Mutating a helical minibinder against a hydrogenase maturation protease

The starting design is a 71-residue minibinder that rests its first two helices and its N-terminal loop against a hydrogenase maturation protease from candidate phyla bacteria. Every structure and binding effect described here is computed, and none has been measured.

Target: MPVAIYCGAQSLSYVIRSQALMKKVLVYGIGNPYRCDDAIGIKVAQELAEKIAEPLIDIKWGSIDGIAILDEIVGYERVIFIDSVKTEHGKPGDIYKIKPSSHNDIDEPFSSHGINFMTALQFGKKFDLKMPEQIDIYAVEIIDNTSFSEECTKKVKASIPKIVEAIIGELEANEGSE

Starting binder: QPVKLTEEDLEIVAMFLEAYPPKRAKALLKQVVRKSGIDISEFSPSVFEGDDRETVDSFYKQLKEIVKKRQ

Predicted structure:
């Protein structure tokens, strides 16, 4: 009966359209896995990767910075970075949602060869490198980023579940608005 | 609509070329040329035939010379 073939063709057409919408969201955990709490972005991204099975959401992690990070984000509509921060008055595990700006210290991890992240992003847009339209940074307050350790401090490690929940909540809210 | 390629843009391009492997660096140069409306005939054909670092450097040098002539 050839009717099933035509139904399959209709299903294939839907699959082709879904694949054409590829790589909607990137979650990227930034850090150094050997510098104690500096690994927090990596640890959160790894936990997210175990909990999220959405085909349009990619989850990656690493210590990449500067101009090389642009290569990772090209082609995504939205990027969420997870990074560490130390502030004068923050409590371990505090979460700050920040957008990239020339006025923020958050550009420090992305500085390379005298180019800050915003300059590189503007260049990418100028020459149509398919830069993401939305970039957010979840900065996590940490304690110790100097000790040689593959483990976060106890307080920062204990905060991972709430950080994971905050980002899952962010992803679920934006998924509905698309 | 052609994008104006400035000296600041060329400085940024140079930094990308140092950070990228040669094949990716060449792809960036091709994109910059295409968006700037520069005719590919203004380049030696050899810059399109290789993917090594020497070819990338020649491509960039020729691009700089073309931009200077148009100022």
């Amino acid at each position: 009966m050839p009717v099933a073939i035509y139904c399959g063709a209709q299903s294939l057409s839907y699959v082709i359209r879904s694949q054409a919408l590829m790589k909607k969201v990137l979650v990227y955990g930034i850090g150094n896995p050997y510098r104690c709490d500096d690994a927090i972005g990596i640890k959160v991204a790894q936990e997210l990767a175990e909990k999220i099975a959405e085909p349009l959401i990619d989850i990656k992690w690493g210590s990449i910075d500067g101009i090389a990070i642009l290569d990772e984000i090209v082609g995504y509509e939205r990027v969420i970075f997870i990074d560490s921060v130390k502030t004068e008055h923050g409590k371990p595990g505090d979460i700050y949602k920040i957008k990239p700006s020339s006025h923020n210290d958050i550009d420090e991890p992305f500085s390379s060869h005298g180019i800050n992240f915003m300059t590189a992003l503007q260049f990418g847009k100028k020459f149509d490198l398919k830069m993401p339209e939305q970039i957010d940074i979840y900065a996590v307050e940490i304690i110790d980023n100097t000790s040689f350790s593959e483990e976060c401090t106890k307080k920062v490690k204990a905060s991972i579940p709430k950080i994971v929940e905050a980002i899952i909540g962010e992803l679920e809210a934006n998924e509905g608005s698309e | 609509q052609p994008v104006k390629l400035t000296e600041e843009d060329l400085e940024i391009v140079a930094m990308f070329l140092e950070a990228y492997p040669p094949k990716r660096a060449k792809a960036l140069l091709k994109q910059v040329v295409r968006k700037s409306g520069i005719d590919i005939s203004e380049f030696s054909p050899s810059v399109f035939e290789g993917d090594d670092r020497e070819t990338v450097d020649s491509f960039y040098k020729q691009l700089k010379e073309i931009v200077k002539k148009r100022q």

The target offers a hydrophobic patch made of I67, L70, F123, F127 and L129, with charged D71, K126 and D128 around it. Binder helix 1 lays I12, V13 and F16 against F123, while the binder's V3, L5 and V32 gather around F127. At the edges, binder D9, R24 and K35 form salt bridges with target K126, D71 and D128, respectively. This design is the first baseline, and a mutant replaces the baseline only by outperforming it.

The first mutant is L28Y/D57A. Binder L28, in helix 2, touches target L129, while D57, in helix 4, has no lasting contact with the target. Predicted binding is sharply reduced, and no reliable bound arrangement emerges. The contacts don't explain the loss, and this pair alone cannot show whether one mutation or the combination is responsible.

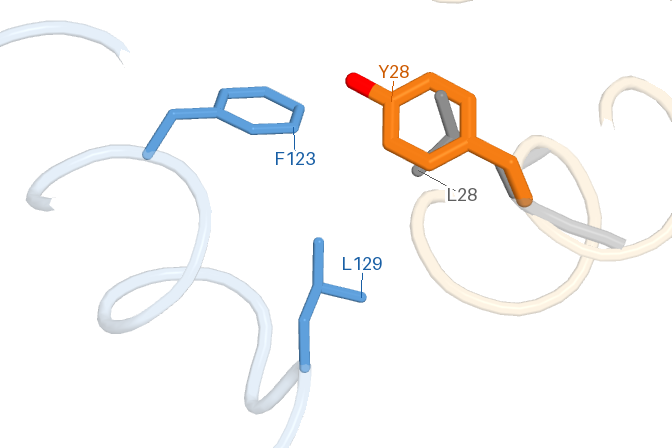
L28Y overlaid on the baseline pose near target F123 and L129, with the old side chain in gray, the new one in orange and target residues in blue. Each close-up shows one of several predicted models, with close polar atoms joined by dashes; only those that persist from model to model count as bonds in the text.

Next is K35A/I66V. Binder K35, in helix 2, lies against target F127 and D128 and pairs with the latter's charge; I66, in helix 4, is away from the interface. Predicted binding is essentially unchanged, so the baseline stays. A35 still touches F127 but loses D128, which suggests that this salt bridge is dispensable. Exposed ion pairs often contribute little because water competes for both partners.

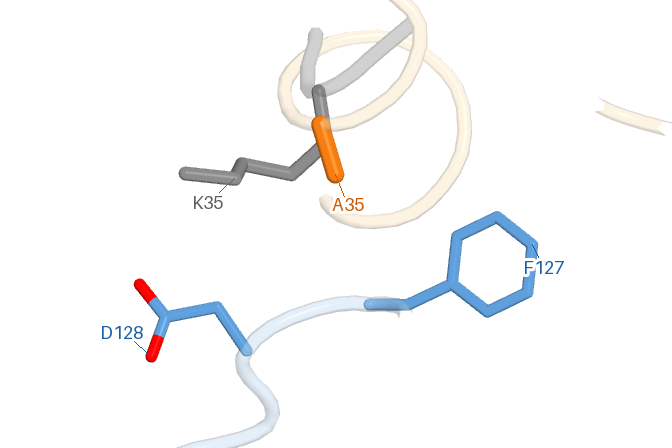
K35A beside target F127 and D128.

P22A replaces a helix 2 proline that makes no persistent target contact. Computed binding stays about level, and the mutation is not kept. Alanine doesn't engage the target either, and the fold apparently manages without the proline.

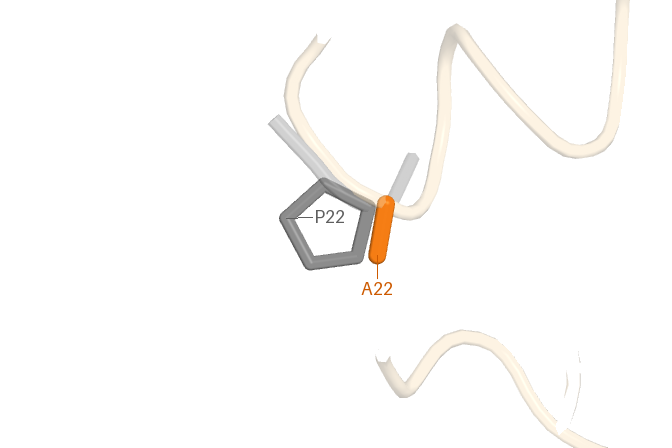
P22A, with no target residue close enough to be drawn.

I12L/Y20I changes two binder positions: I12 in helix 1, which sits on target T119 and F123, and Y20 in the following loop, which only grazes target I67 and D71. This mutant is predicted to bind more tightly and becomes the baseline. L12 keeps both contacts and also reaches target I115, while I20 settles against D71. Leucine branches farther from the backbone than isoleucine and favors helices more, so it may fit this surface better, though either mutation could account for the gain.

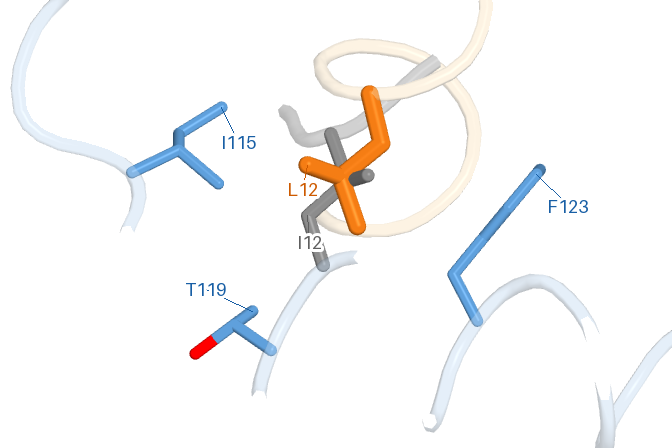
I12L with target I115, T119 and F123.

V13R/A19S alters helix 1, where V13 touches target F123 and A19 now rests on target A68. The result is a far poorer predicted binder, with no dependable pose. A plausible cause is that arginine brings a long, charged side chain into a snug hydrophobic contact, though the serine's share is unknown.

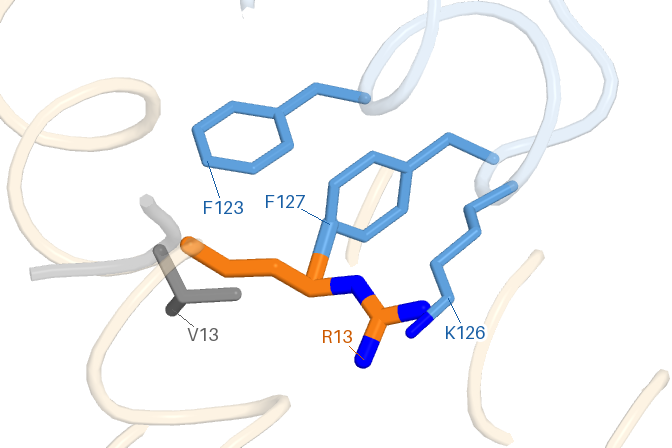
V13R near target F123, K126 and F127.

Q31I replaces a helix 2 glutamine that hydrogen bonds to the target backbone at F127 and D128 and leans on L129. Computed binding goes down. I31 keeps the L129 contact but cannot make the hydrogen bonds. Elsewhere, binder K4 loses its backbone hydrogen bond to target K126, and binder D9 comes off F127. The glutamine amide probably helps position the binder on this loop, a job a hydrocarbon side chain cannot do.

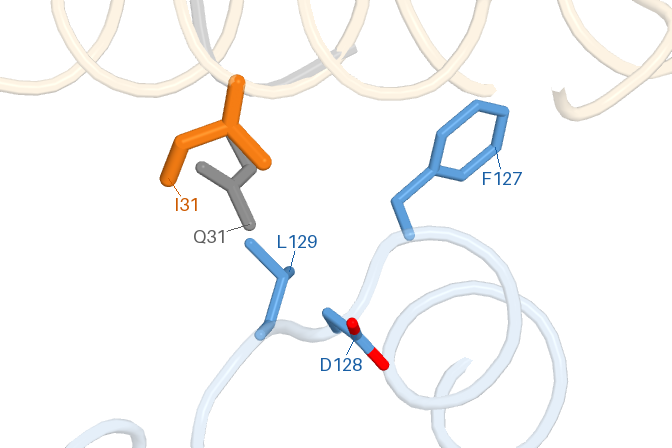
Q31I beside target F127, D128 and L129.

L5V shortens a residue in the binder's N-terminal loop that touches target F127. Predicted binding is about the same, and the baseline keeps its leucine. Valine still reaches F127, so the exact size of this hydrophobic side chain seems to matter little.

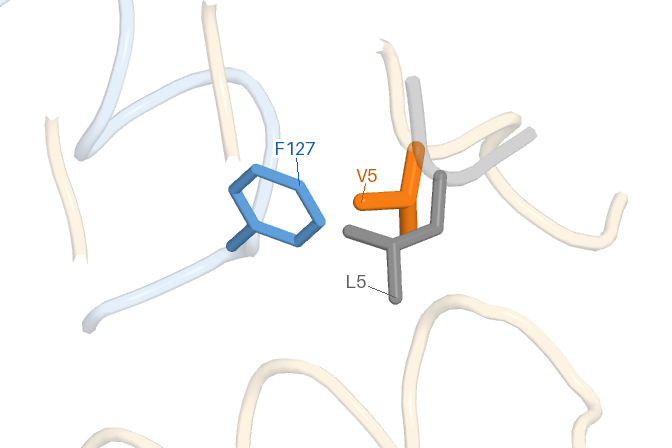
L5V next to target F127.

Q31Y/V32L changes that hydrogen-bonding glutamine along with its neighbor V32, which sits against target F127. The pair is predicted to bind much more weakly, and its placement is uncertain. Losing the amide is a likely contributor, as with Q31I, and two larger side chains may also crowd the target loop.

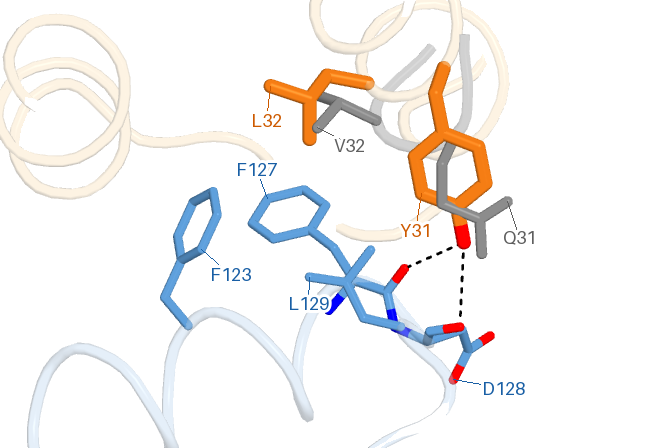
Q31Y and V32L with target F123, F127, D128 and L129.

In F16R/R24K, the helix 1 phenylalanine being replaced covers target I67, L70 and F123. The helix 2 arginine lies against target D71, forming a salt bridge and a hydrogen bond to its backbone. Computed binding falls steeply, leaving no trustworthy model of the complex. Burying a charge in the hydrophobic patch is probably costly, and lysine may not reproduce arginine's hydrogen bonding, but the two effects cannot be separated.

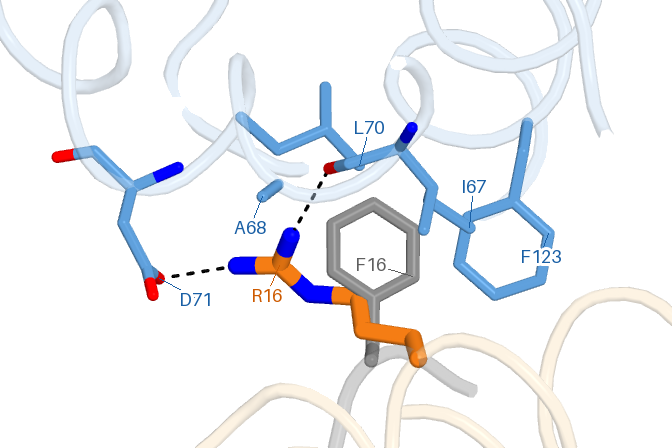
F16R among target I67, A68, L70, D71 and F123.

V3M/L12T/A19G/S36G is spread across the binder. V3 touches target K126 and F127, L12 covers I115, T119 and F123, A19 meets A68, and S36 just brushes F127. Predicted binding is greatly reduced, with no well-defined pose. Threonine offers less hydrophobic surface than leucine, and glycines tend to loosen helices, so there are several possible causes.

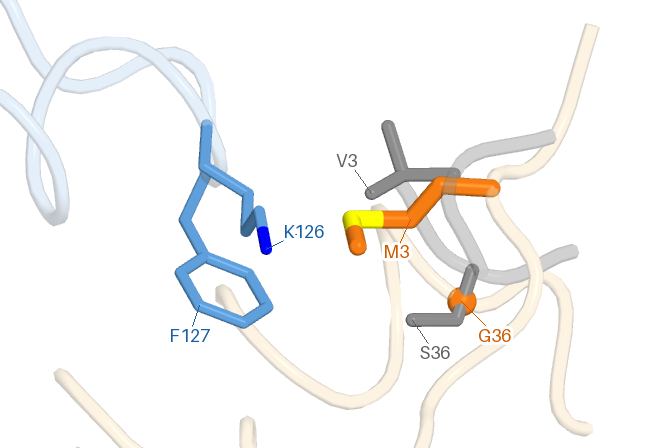
V3M and S36G near target K126 and F127.

D9V/L12Q/F16L/K35I replaces the binder's salt-bridge partners for target K126 and D128, together with L12 and F16, which both sit on target F123. This is a much poorer predicted binder, and it finds no convincing position on the target. A polar residue at 12 is a suspect again, as is the lost D9 ion pair, but no single mutation can be blamed.

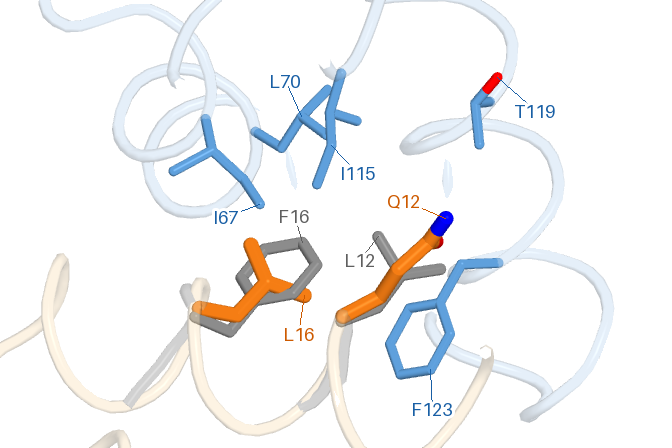
F16L and L12Q overlaid on the baseline pose, with target I67, L70, I115, T119 and F123.

M15N/K35P changes binder M15, which touches target I115 from helix 1, and K35, the partner of target D128. Computed binding drops a long way, and the bound geometry is unresolved. Since alanine was tolerated at 35, the lost charge is an unlikely explanation. Proline lacks the backbone NH that a helix needs and may distort helix 2, while asparagine, a weak helix former, could add to the damage.

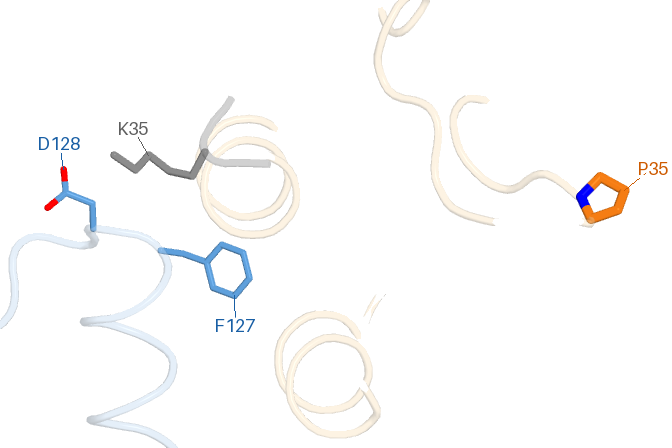
K35P overlaid on the baseline pose beside target F127 and D128.

K35H changes only that lysine, with its contacts to target F127 and D128. The mutant is predicted to bind more weakly. H35 touches both residues and trades the salt bridge for a hydrogen bond to D128, while binder L28 loses target L129. Given the alanine result, the likelier problem is that the rigid ring nudges helix 2 out of place.

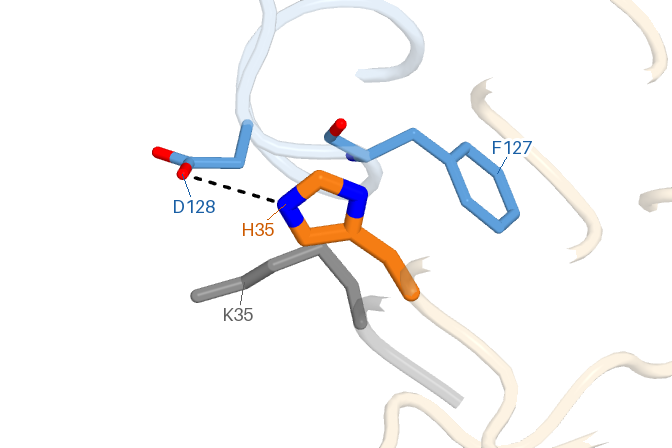
K35H with target F127 and D128.

L28Y now comes on its own, replacing the helix 2 leucine that touches target L129. Predicted binding is improved, making this the new baseline. Y28 keeps L129 and extends to target D71, which it contacts and hydrogen bonds, although binder K4 loses its backbone bond to K126. Tyrosine seems well suited to a spot with a hydrophobic residue on one side and a carboxylate on the other. The first mutant's loss may therefore reflect D57A or the absence of I12L/Y20I.

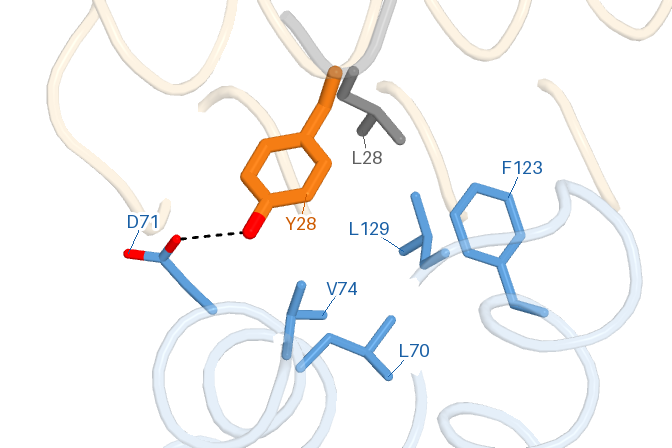
L28Y among target L70, D71, V74, F123 and L129.

M15E/F16L/A19K/K61R mostly concerns helix 1. Binder M15 touches target I115, F16 spans I67, L70, D71 and F123, and A19 meets A68; K61, in helix 4, has no regular target contact. Computed binding goes up, and these mutations are kept. E15 lies against I67 and hydrogen bonds to its backbone, while K19 keeps A68 and adds a salt bridge to target D65. The smaller L16 touches only I67, but binder Y28 now reaches L70 and the K4 backbone bond returns. R61 stays off the target. The new polar contacts plausibly outweigh the lost aromatic surface, though none of these mutations is tested alone.

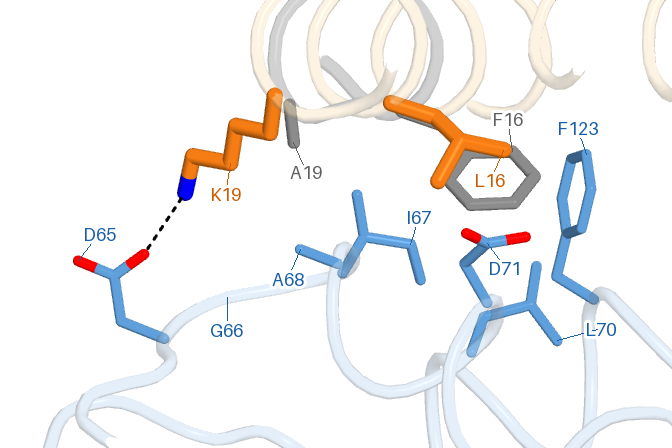
F16L and A19K with target D65, G66, I67, A68, L70, D71 and F123.

That mutant is the best overall. It carries I12L/M15E/F16L/A19K/Y20I/L28Y/K61R and is a far better predicted binder than the starting design, with a confidently modelled interface.

Final binder: QPVKLTEEDLELVAELLEKIPPKRAKAYLKQVVRKSGIDISEFSPSVFEGDDRETVDSFYRQLKEIVKKRQ

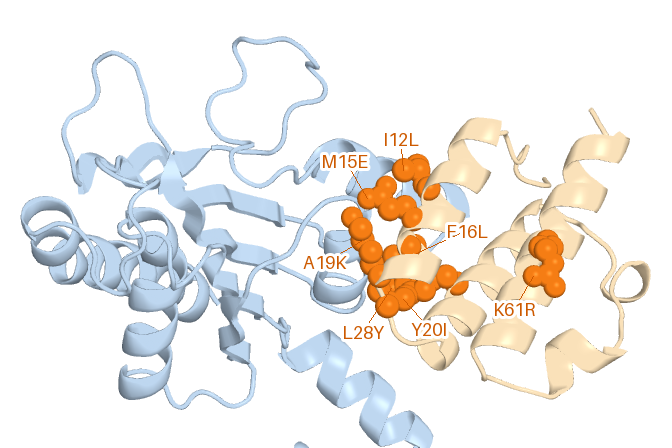
The final complex, with the target in pale blue, the binder in pale orange and side chains that differ from the start as orange spheres.

For this target, the predictions favor hydrophobic cover over I67, F123 and F127, supplied by binder L12, V13 and L16 in helix 1 and by V3, V32 and a leucine or valine at 5. Around that core they favor well-placed polar groups: Q31 for the backbone of F127 and D128, and Y28 for D71. The best design also pairs binder D9 with K126, R24 with D71, K19 with D65 and E15 with the I67 backbone, though their individual worth is untested.

The predictions argue against a hydrophobic replacement for Q31 and against histidine at 35, where lysine or alanine serves. On weaker evidence from combined mutations, they also disfavor polar or charged residues at 12, 13 and 16, and proline or glycine in the contacting helices.